Reading an antibody interface on a bacterial antitoxin

The surface covered by this antibody Fv, on a bacterial addiction module antitoxin, comprised a helix near the C-terminus, the tail beyond it, and two strands joined by an acidic loop. All structures and binding effects here were computed, not measured, and may be mistaken.

Target: MGEQSLLSCDIVLTPSFKRCIKKLIRRFSSVKKDVKSAIEFLTENPKLGVLIPGSAGVRKLRVKNSDLKRGKSGGYRCIYFFEEEINRIFMLLIYAKSDREDVNLKEIQILLEECNKESENDFGGS

Starting design: VH: QVQLVQSGAEVKKPGASVKVSCKAFGYGTDLLFIHWVRQAPGQGLEWVGWISMRSGDTRYAQKFQGRVTMTRDTSISTAYMELSRLRSDDTAVYYCARGALMSGGILVSWGQGTMVTVSS VL: DIQMTQSPSSVSASVGDRVTIACQASQYISNNLNWYQQRPGKAPQLLIYKAGRLRSGVPSRFSGSGSGTDFTLTINSLQPEDFATYYCQQRQGSDLTFGGGTKLEIK

Here is the predicted structure of the unmutated complex.
């Protein structure tokens, strides 16, 4: 039990991330497999994604899209936050490179606020 | 990643008030829960309450209800705790600590502490 | 509110020893129990969260177990830096509460 905990990272799939996956499945049937593989790699290398300038610690990771034809460029971009003190990764957003180039800082702030709202509600529980 | 820096030591007389500050440095500082925890000399840890940096919502331990006020200034990422009608048994080190994202009751980072001494 | 009872209040041990510290909640808290280490003159630091998960950088000689109302912190093969006071803390209720602490002293 303890040994398994030492090798793993807590992965939180946020509601926004889940919604993005549902939309992408309609175009790319293998998106869940591609994301699962990327998350497994990310749990061993949480800082692999590039820091987004001005985002206060949010990172962007390139993820292969196995449904793309050979020779086509692109893939997915996963936006995530790594809370290093407790080894926890929040998967915030995913998009296909063909649909958008980047993510803006206000969008990142909104995604992080959604995570925090659930914490505030939890303090009222029994 | 998130660093908490507190204001300096205070010496107060009984009946006065004290206001301690806690400045957060790092990412996501406007999303934090900031807790206040005190420790009297030679004693254990005692939770005072929390404030949400995002909403300004607060919760105070029943023992401090009516004497404590927690506020924040999001423009400088700073939380405050004010304790009024001080007594000698309020002498303690006052810590701020941040809650984890989505698990705000796990105190992942702590300030250095502020000694408040109440003596006549 | 939820009362947290720690035992023992103090323990003397030698480098290399195994130490177990107990924490009891007055009511069911699932796994919502955290442990903190406080070295003399320092702020507390998170050691274990969710009863058994280690904070990043905490040595594997530390382990936590328990669920419900009964929890333990175990330190295997004590090192000189482990002589400190240890606190449990619950997060199930509306208020957070700490145990009274266990001071671990060198024999």
């Amino acid at each position: 039990m303890g040994e398994q905990s030492l090798l793993s990272c807590d992965i939180v799939l946020t509601p926004s991330f889940k919604r993005c996956i549902k939309k992408l499945i309609r175009r790319f049937s293998s998106v869940k497999k591609d994301v699962k593989s990327a998350i497994e790699f990310l749990t061993e290398n949480p800082k692999l994604g590039v820091l987004i300038p001005g985002s206060a610690g949010v990172r962007k990771l390139r993820v292969k899209n196995s449904d793309l034809k050979r020779g086509k460029s692109g893939g997915y971009r996963c936006i995530y936050f790594f809370e290093e003190e407790i080894n926890r990764i929040f998967m915030l957003l995913i998009y296909a490179k063909s649909d958008r180039e980047d993510v803006n800082l206000k969008e990142i702030q909104i995604l992080l606020e959604e995570c925090n709202k659930e914490s505030e509600n939890d303090f009222g529980g029994s | 990643q998130v660093q908490l820096v507190q204001s300096g030591a205070e010496v107060k007389k009984p009946g006065a008030s004290v206001k301690v500050s806690c400045k957060a440095f790092g990412y996501g500082t406007d999303l934090l829960f900031i807790h206040w925890v005190r420790q009297a000399p030679g004693q254990g840890l005692e939770w005072v309450g929390w404030i949400s940096m995002r909403s300004g919502d607060t919760r105070y331990a029943q023992k401090f209800q009516g004497r404590v006020t927690m506020t924040r200034d999001t423009s400088i990422s700073t939380a405050y705790m004010e304790l009024s009608r001080l007594r000698s048994d309020d002498t303690a080190v006052y810590y701020c600590a941040r809650g984890a994202l989505m698990s705000g009751g796990i105190l992942v980072s702590w300030g250095q502490g502020t000694m408040v001494t109440v003596s006549s | 509110d939820i009362q947290m009872t720690q035992s023992p209040s103090s323990v003397s041990a030698s480098v290399g020893d195994r130490v177990t510290i107990a924490c009891q909640a007055s009511q069911y808290i699932s796994n919502n129990l955290n442990w903190y280490q406080q070295r003399p003159g320092k702020a507390p630091q998170l050691l274990i969260y969710k009863a058994g998960r280690l904070r990043s950088g905490v040595p594997s000689r530390f382990s936590g177990s328990g669920s419900g109302t009964d929890f333990t912190l175990t330190i295997n093969s004590l090192q000189p830096e482990d002589f400190a006071t240890y606190y449990c803390q619950q997060r199930q209720g509306s208020d957070l509460t700490f145990g009274g602490g266990t001071k671990l002293e060198i024999k």

HC and LC mark the antibody's heavy and light chains, each numbered sequentially rather than by an antibody scheme. Each candidate was built from and compared with the reference, the best design so far, initially the starting design.

1. HC Ser55 to Tyr, HC Val108 to Tyr and LC Ser56 to Arg ranked far below the reference. HC Val108 had rested against target Ile86, LC Ser56 had hydrogen-bonded to that loop's backbone, and HC Ser55 had grazed target Glu120. The larger side chains may have crowded the interface, but no reliable complex emerged to show it.

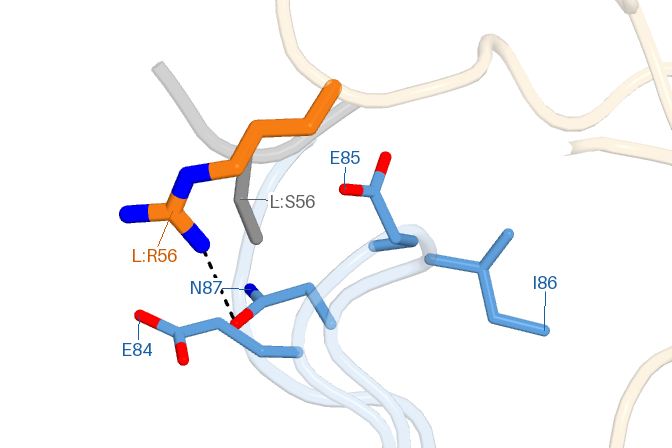
LC Ser56 to Arg beside target Glu84 through Asn87, with the old side chain gray, the new one orange and target residues blue. The close-ups each come from a single predicted structure, whose polar contacts are dashed; some don't hold up in repeat predictions, and the text doesn't count them.

2. HC Leu101 to Glu, HC Met102 to Asp and LC Tyr49 to Asn were predicted to be strongly deleterious. The two HC residues had covered a greasy patch including target Phe81, Phe90 and Cys115, while LC Tyr49 had held target Ile86. The candidate could not be placed with confidence, plausibly because burying acids on that patch is costly.

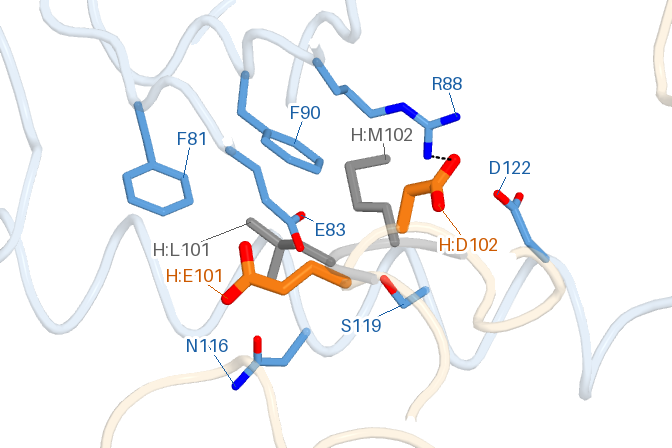
HC Leu101 to Glu and Met102 to Asp near target Phe81, Glu83, Phe90 and Ser119.

3. HC Gly28 to Glu, Leu32 to Val and Gly104 to Leu were predicted to be neutral. HC Leu104 gained packing against target Ser119, Glu120 and Phe123, while the other two positions stayed peripheral. The extra contact brought no evident advantage.

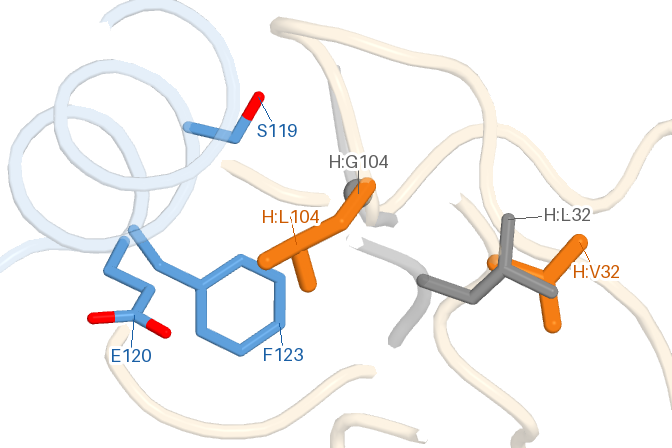
HC Gly104 to Leu and Leu32 to Val, with target Ser119, Glu120 and Phe123.

4. HC Leu31 to Lys, LC Ser56 to Tyr and LC Gln92 to Asn scored about level with the reference. HC Lys31 lost the helix packing, and LC Tyr56 traded side-chain hydrogen bonds for packing against target Glu84. Their backbone bonds to target Asn116 and Glu85, respectively, survived, perhaps explaining the tolerance. LC position 92 remained uninvolved.

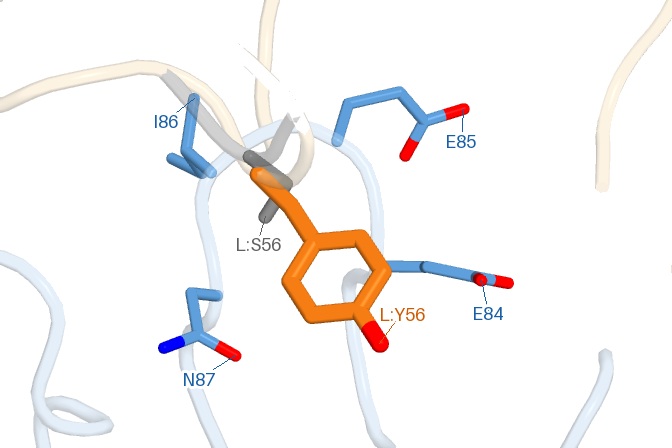
LC Ser56 to Tyr beside target Glu84 through Asn87.

5. HC Ser52 to Asp, HC Val108 to His and LC Leu54 to Met made binding much less likely, by the model. No dependable structure resulted. An acid replacing the serine bonded to target Glu120 could have repelled it, and histidine may have fitted poorly against target Ile86. LC Leu54 had made no consistent contact.

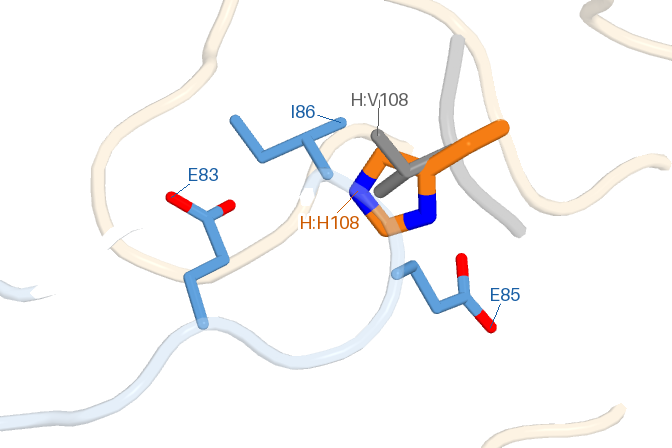
HC Val108 to His near target Glu83, Glu85 and Ile86.

6. HC Asp30 to Leu, HC Leu31 to Met and LC Leu96 to Trp left the ranking essentially unchanged. The antibody shifted: HC position 30 lost its hydrogen bond to target Gln109, HC Met31 settled against target Ala56, Gln109 and Leu112, and LC position 96 lost a faint contact with target Phe123. Gains and losses may have cancelled.

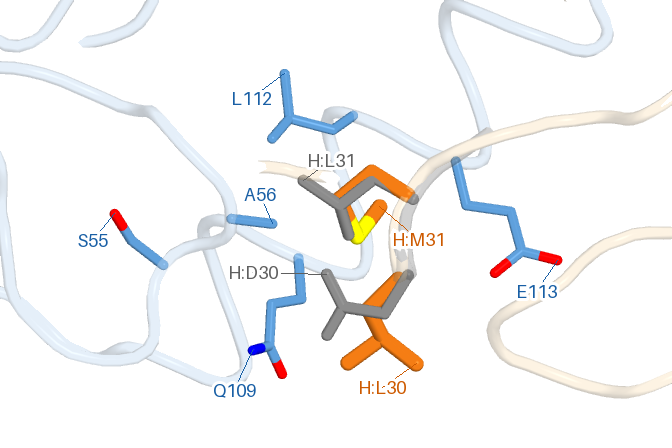
HC Asp30 to Leu and Leu31 to Met near target Ala56, Gln109 and Leu112, with the old binder overlaid on the new pose.

7. HC Arg54 to Gly and LC Tyr49 to Leu were predicted to be neutral. The arginine's salt bridge to target Glu120 vanished. LC Leu49 preserved the packing against target Ile86, and new hydrogen bonds from LC Arg53 to that loop's backbone possibly replaced the tyrosine's.

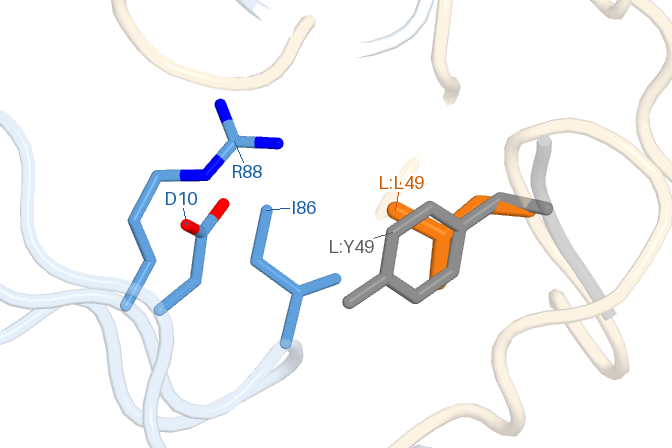
LC Tyr49 to Leu with target Asp10, Ile86 and Arg88.

8. HC Arg98 to Tyr and LC Ser94 to Met ranked lower. HC Arg98 had formed salt bridges with target Glu83 and Glu85, whereas tyrosine only brushed the latter. Losing positive charge beside the acidic loop probably outweighed the new packing of LC Met94 against target Gly124.

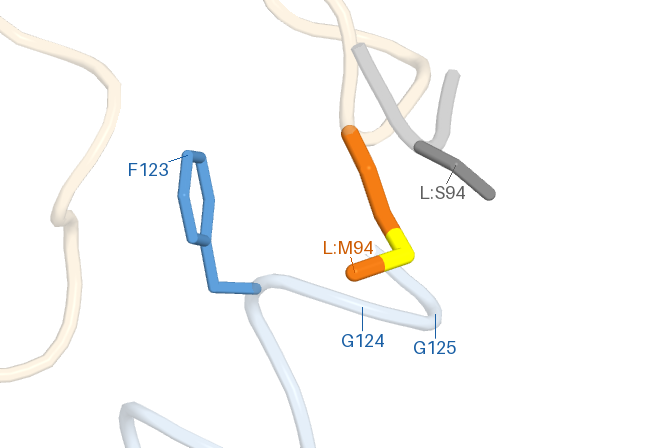
LC Ser94 to Met near target Phe123, Gly124 and Gly125.

9. HC Ser52 to Arg, LC Ser56 to His and LC Ser94 to Ile ranked alongside the reference. HC Arg52 replaced a hydrogen bond with salt bridges to target Glu113 and Glu120. That gain may have been offset by LC His56 largely letting go of the acidic loop. LC position 94 stayed marginal.

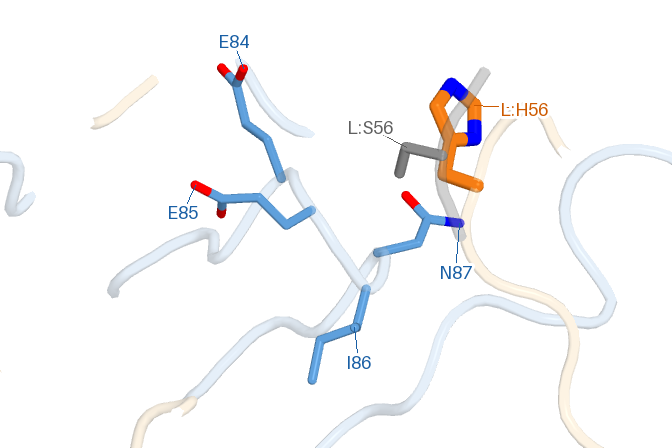
LC Ser56 to His beside target Glu84 through Asn87.

10. HC Val108 to His and LC Tyr49 to Asp scored far below the reference. Both original residues had leaned on target Ile86, and the candidate had no trustworthy placement. Every replacement of HC Val108 had now accompanied a large drop, suggesting a preference for a compact hydrophobe, though none was tested alone.

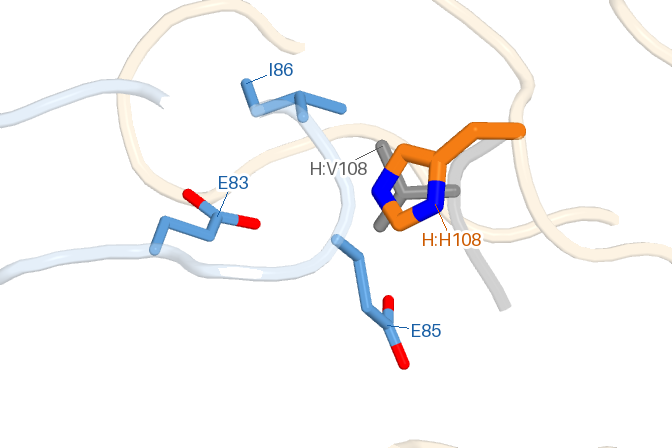
HC Val108 to His with target Glu83, Glu85 and Ile86.

11. HC Leu101 to Phe and LC Arg53 to Lys were predicted to be beneficial, giving a new reference. Phenylalanine retained contact with target Phe81, Phe90 and Cys115 and reached Leu112 instead of Asn116, plausibly filling the hydrophobic patch better. Lysine formed a salt bridge with target Asp10, which arginine had scarcely reached. Either mutation could have helped.

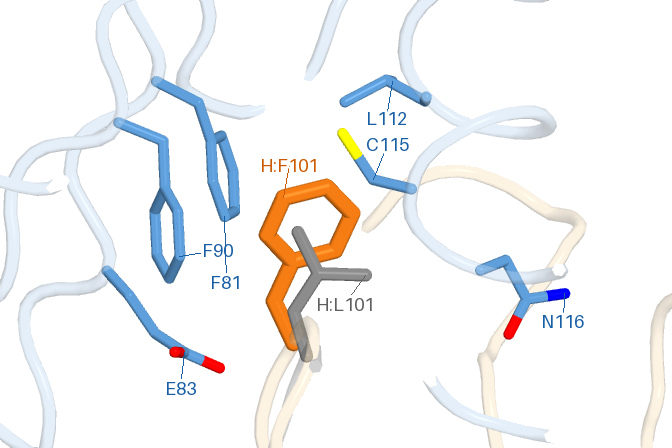
HC Leu101 to Phe among target Phe81, Phe90, Leu112 and Cys115.

12. HC Gly28 to Leu, HC Gly105 to Asp and LC Lys53 to Arg ranked higher, and all were carried forward. Where the glycines had offered little, HC Leu28 met target Phe81 and HC Asp105 lay against target Phe123. This added packing apparently outweighed losing the salt bridge to target Asp10 when LC position 53 reverted.

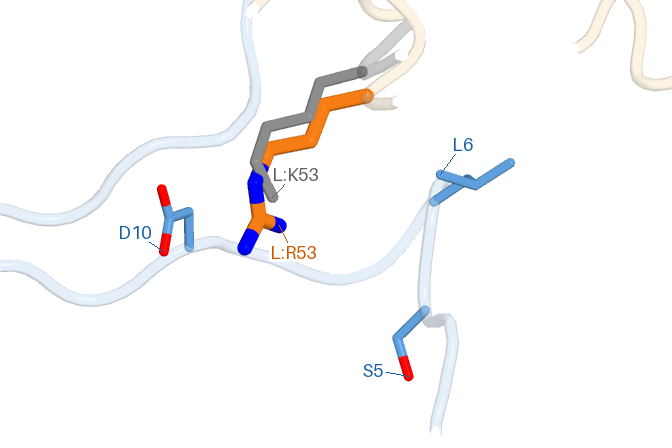
LC Lys53 to Arg near target Ser5, Leu6 and Asp10.

13. HC Ser55 to Thr, HC Ala100 to Ser and LC Arg91 to Tyr were predicted to be strongly deleterious. HC position 55 lost its hydrogen bond to target Glu120, and LC position 91 lost its bond to the target Asp122 backbone and its packing against target Phe123. HC position 100 only skimmed the target either way. The contacts did not single out a cause.

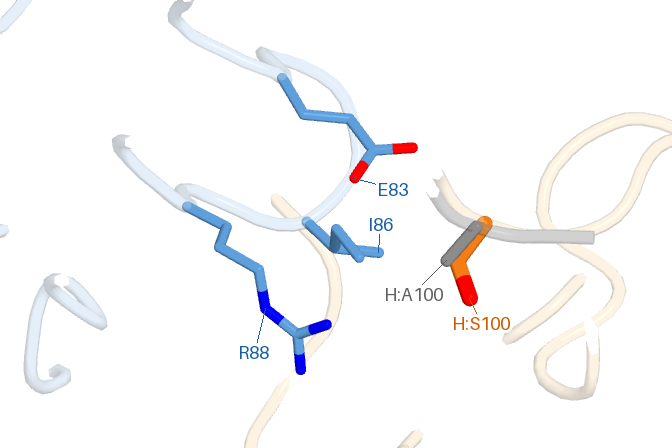
HC Ala100 to Ser near target Glu83, Ile86 and Arg88.

14. HC Leu31 to Gln, HC Phe101 to Ile and LC Leu54 to Glu scored below the reference. HC Ile101 kept target Phe90 but lost Phe81, Leu112 and Cys115. HC Gln31 also left target Leu112 while adding a hydrogen bond to target Asn116, and LC Glu54 gave up target Leu6. Reduced hydrophobic coverage was a likely cost.

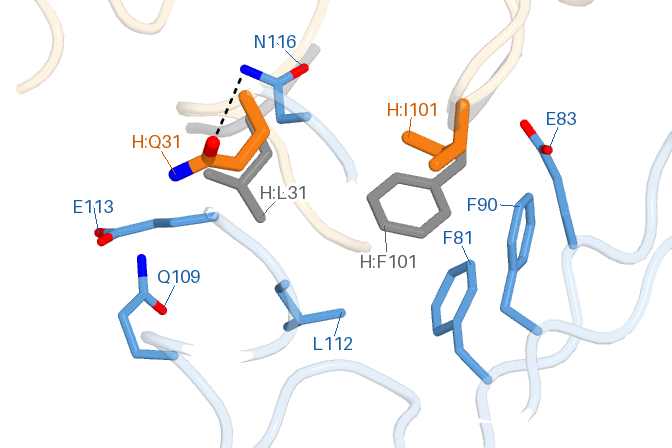
HC Phe101 to Ile and Leu31 to Gln with target Phe81, Phe90, Leu112 and Asn116.

15. HC His35 to Ser, HC Asp57 to Asn and LC Arg91 to Tyr made binding more likely, by the model, and this candidate became the reference. HC Asn57 turned a like-charge encounter with target Glu120 into a hydrogen bond, the likeliest benefit, since both other positions lost their target contacts. LC Tyr91 had also appeared in candidate 13, so that drop probably involved its HC mutations.

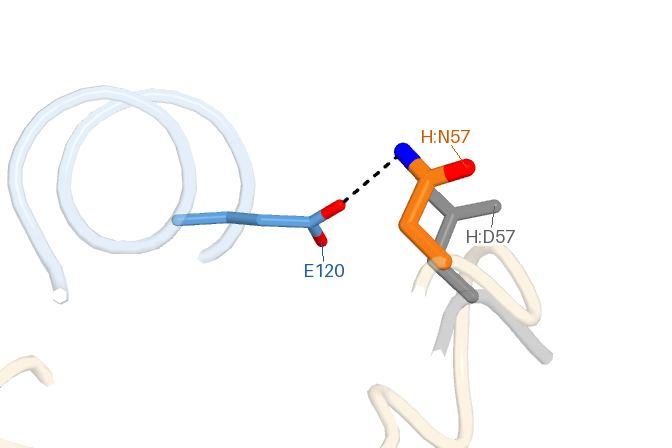
HC Asp57 to Asn beside target Glu120.

16. HC Phe101 to Leu and Met102 to Arg ranked far lower. Leucine lost contact with target Leu112. Arginine kept methionine's neighbours and added a salt bridge to target Glu118, but put a charged side chain against target Phe90 and Cys115. That charge, the missing ring or both may have been responsible.

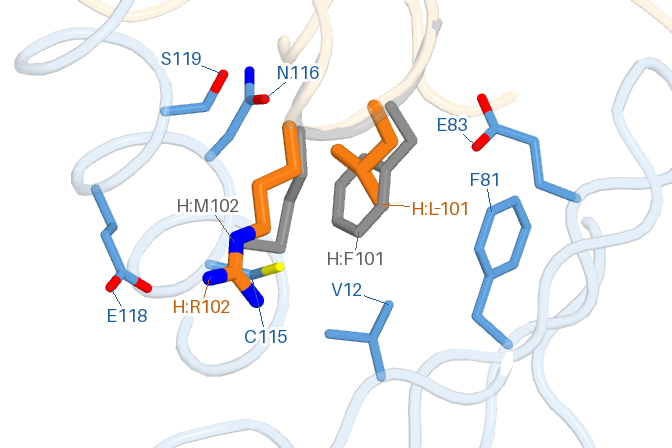
HC Phe101 to Leu and Met102 to Arg near target Phe81, Cys115, Glu118 and Ser119.

Candidate 15 was the best overall and ranked far above the start, with a confidently predicted interface. It carried HC Gly28 to Leu, His35 to Ser, Asp57 to Asn, Leu101 to Phe and Gly105 to Asp, plus LC Arg91 to Tyr.

Final design: VH: QVQLVQSGAEVKKPGASVKVSCKAFGYLTDLLFISWVRQAPGQGLEWVGWISMRSGNTRYAQKFQGRVTMTRDTSISTAYMELSRLRSDDTAVYYCARGAFMSGDILVSWGQGTMVTVSS VL: DIQMTQSPSSVSASVGDRVTIACQASQYISNNLNWYQQRPGKAPQLLIYKAGRLRSGVPSRFSGSGSGTDFTLTINSLQPEDFATYYCQQYQGSDLTFGGGTKLEIK

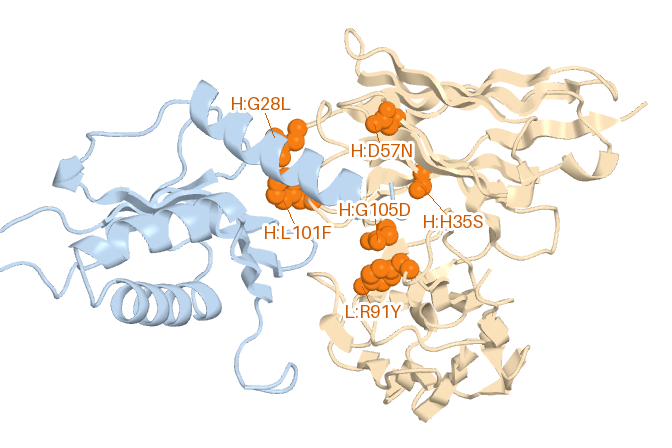
The final complex, with the target pale blue, the binder pale orange and side chains differing from the start as orange spheres.

Most lessons came from combined mutations, so individual preferences remain inferences. The predictions favored a hydrophobic centre, with phenylalanine at HC 101, methionine at HC 102 and leucine at HC 28 covering target Phe81, Phe90, Leu112 and Cys115. Around target Ile86 they favored compact HC Val108 and tyrosine or leucine at LC 49. The aromatic HC Phe33 and Trp50 covered target Phe123 but were never varied.

At the acidic edges, the predictions favored positive HC Arg98 near target Glu85 and uncharged hydrogen-bond donors at HC 52, 55 and 57 around target Glu120, with arginine also tolerated at HC 52. They argued against charge at HC 101 or 102, bulky rings at HC 108, small polar residues at LC 49, and acids facing target Glu120.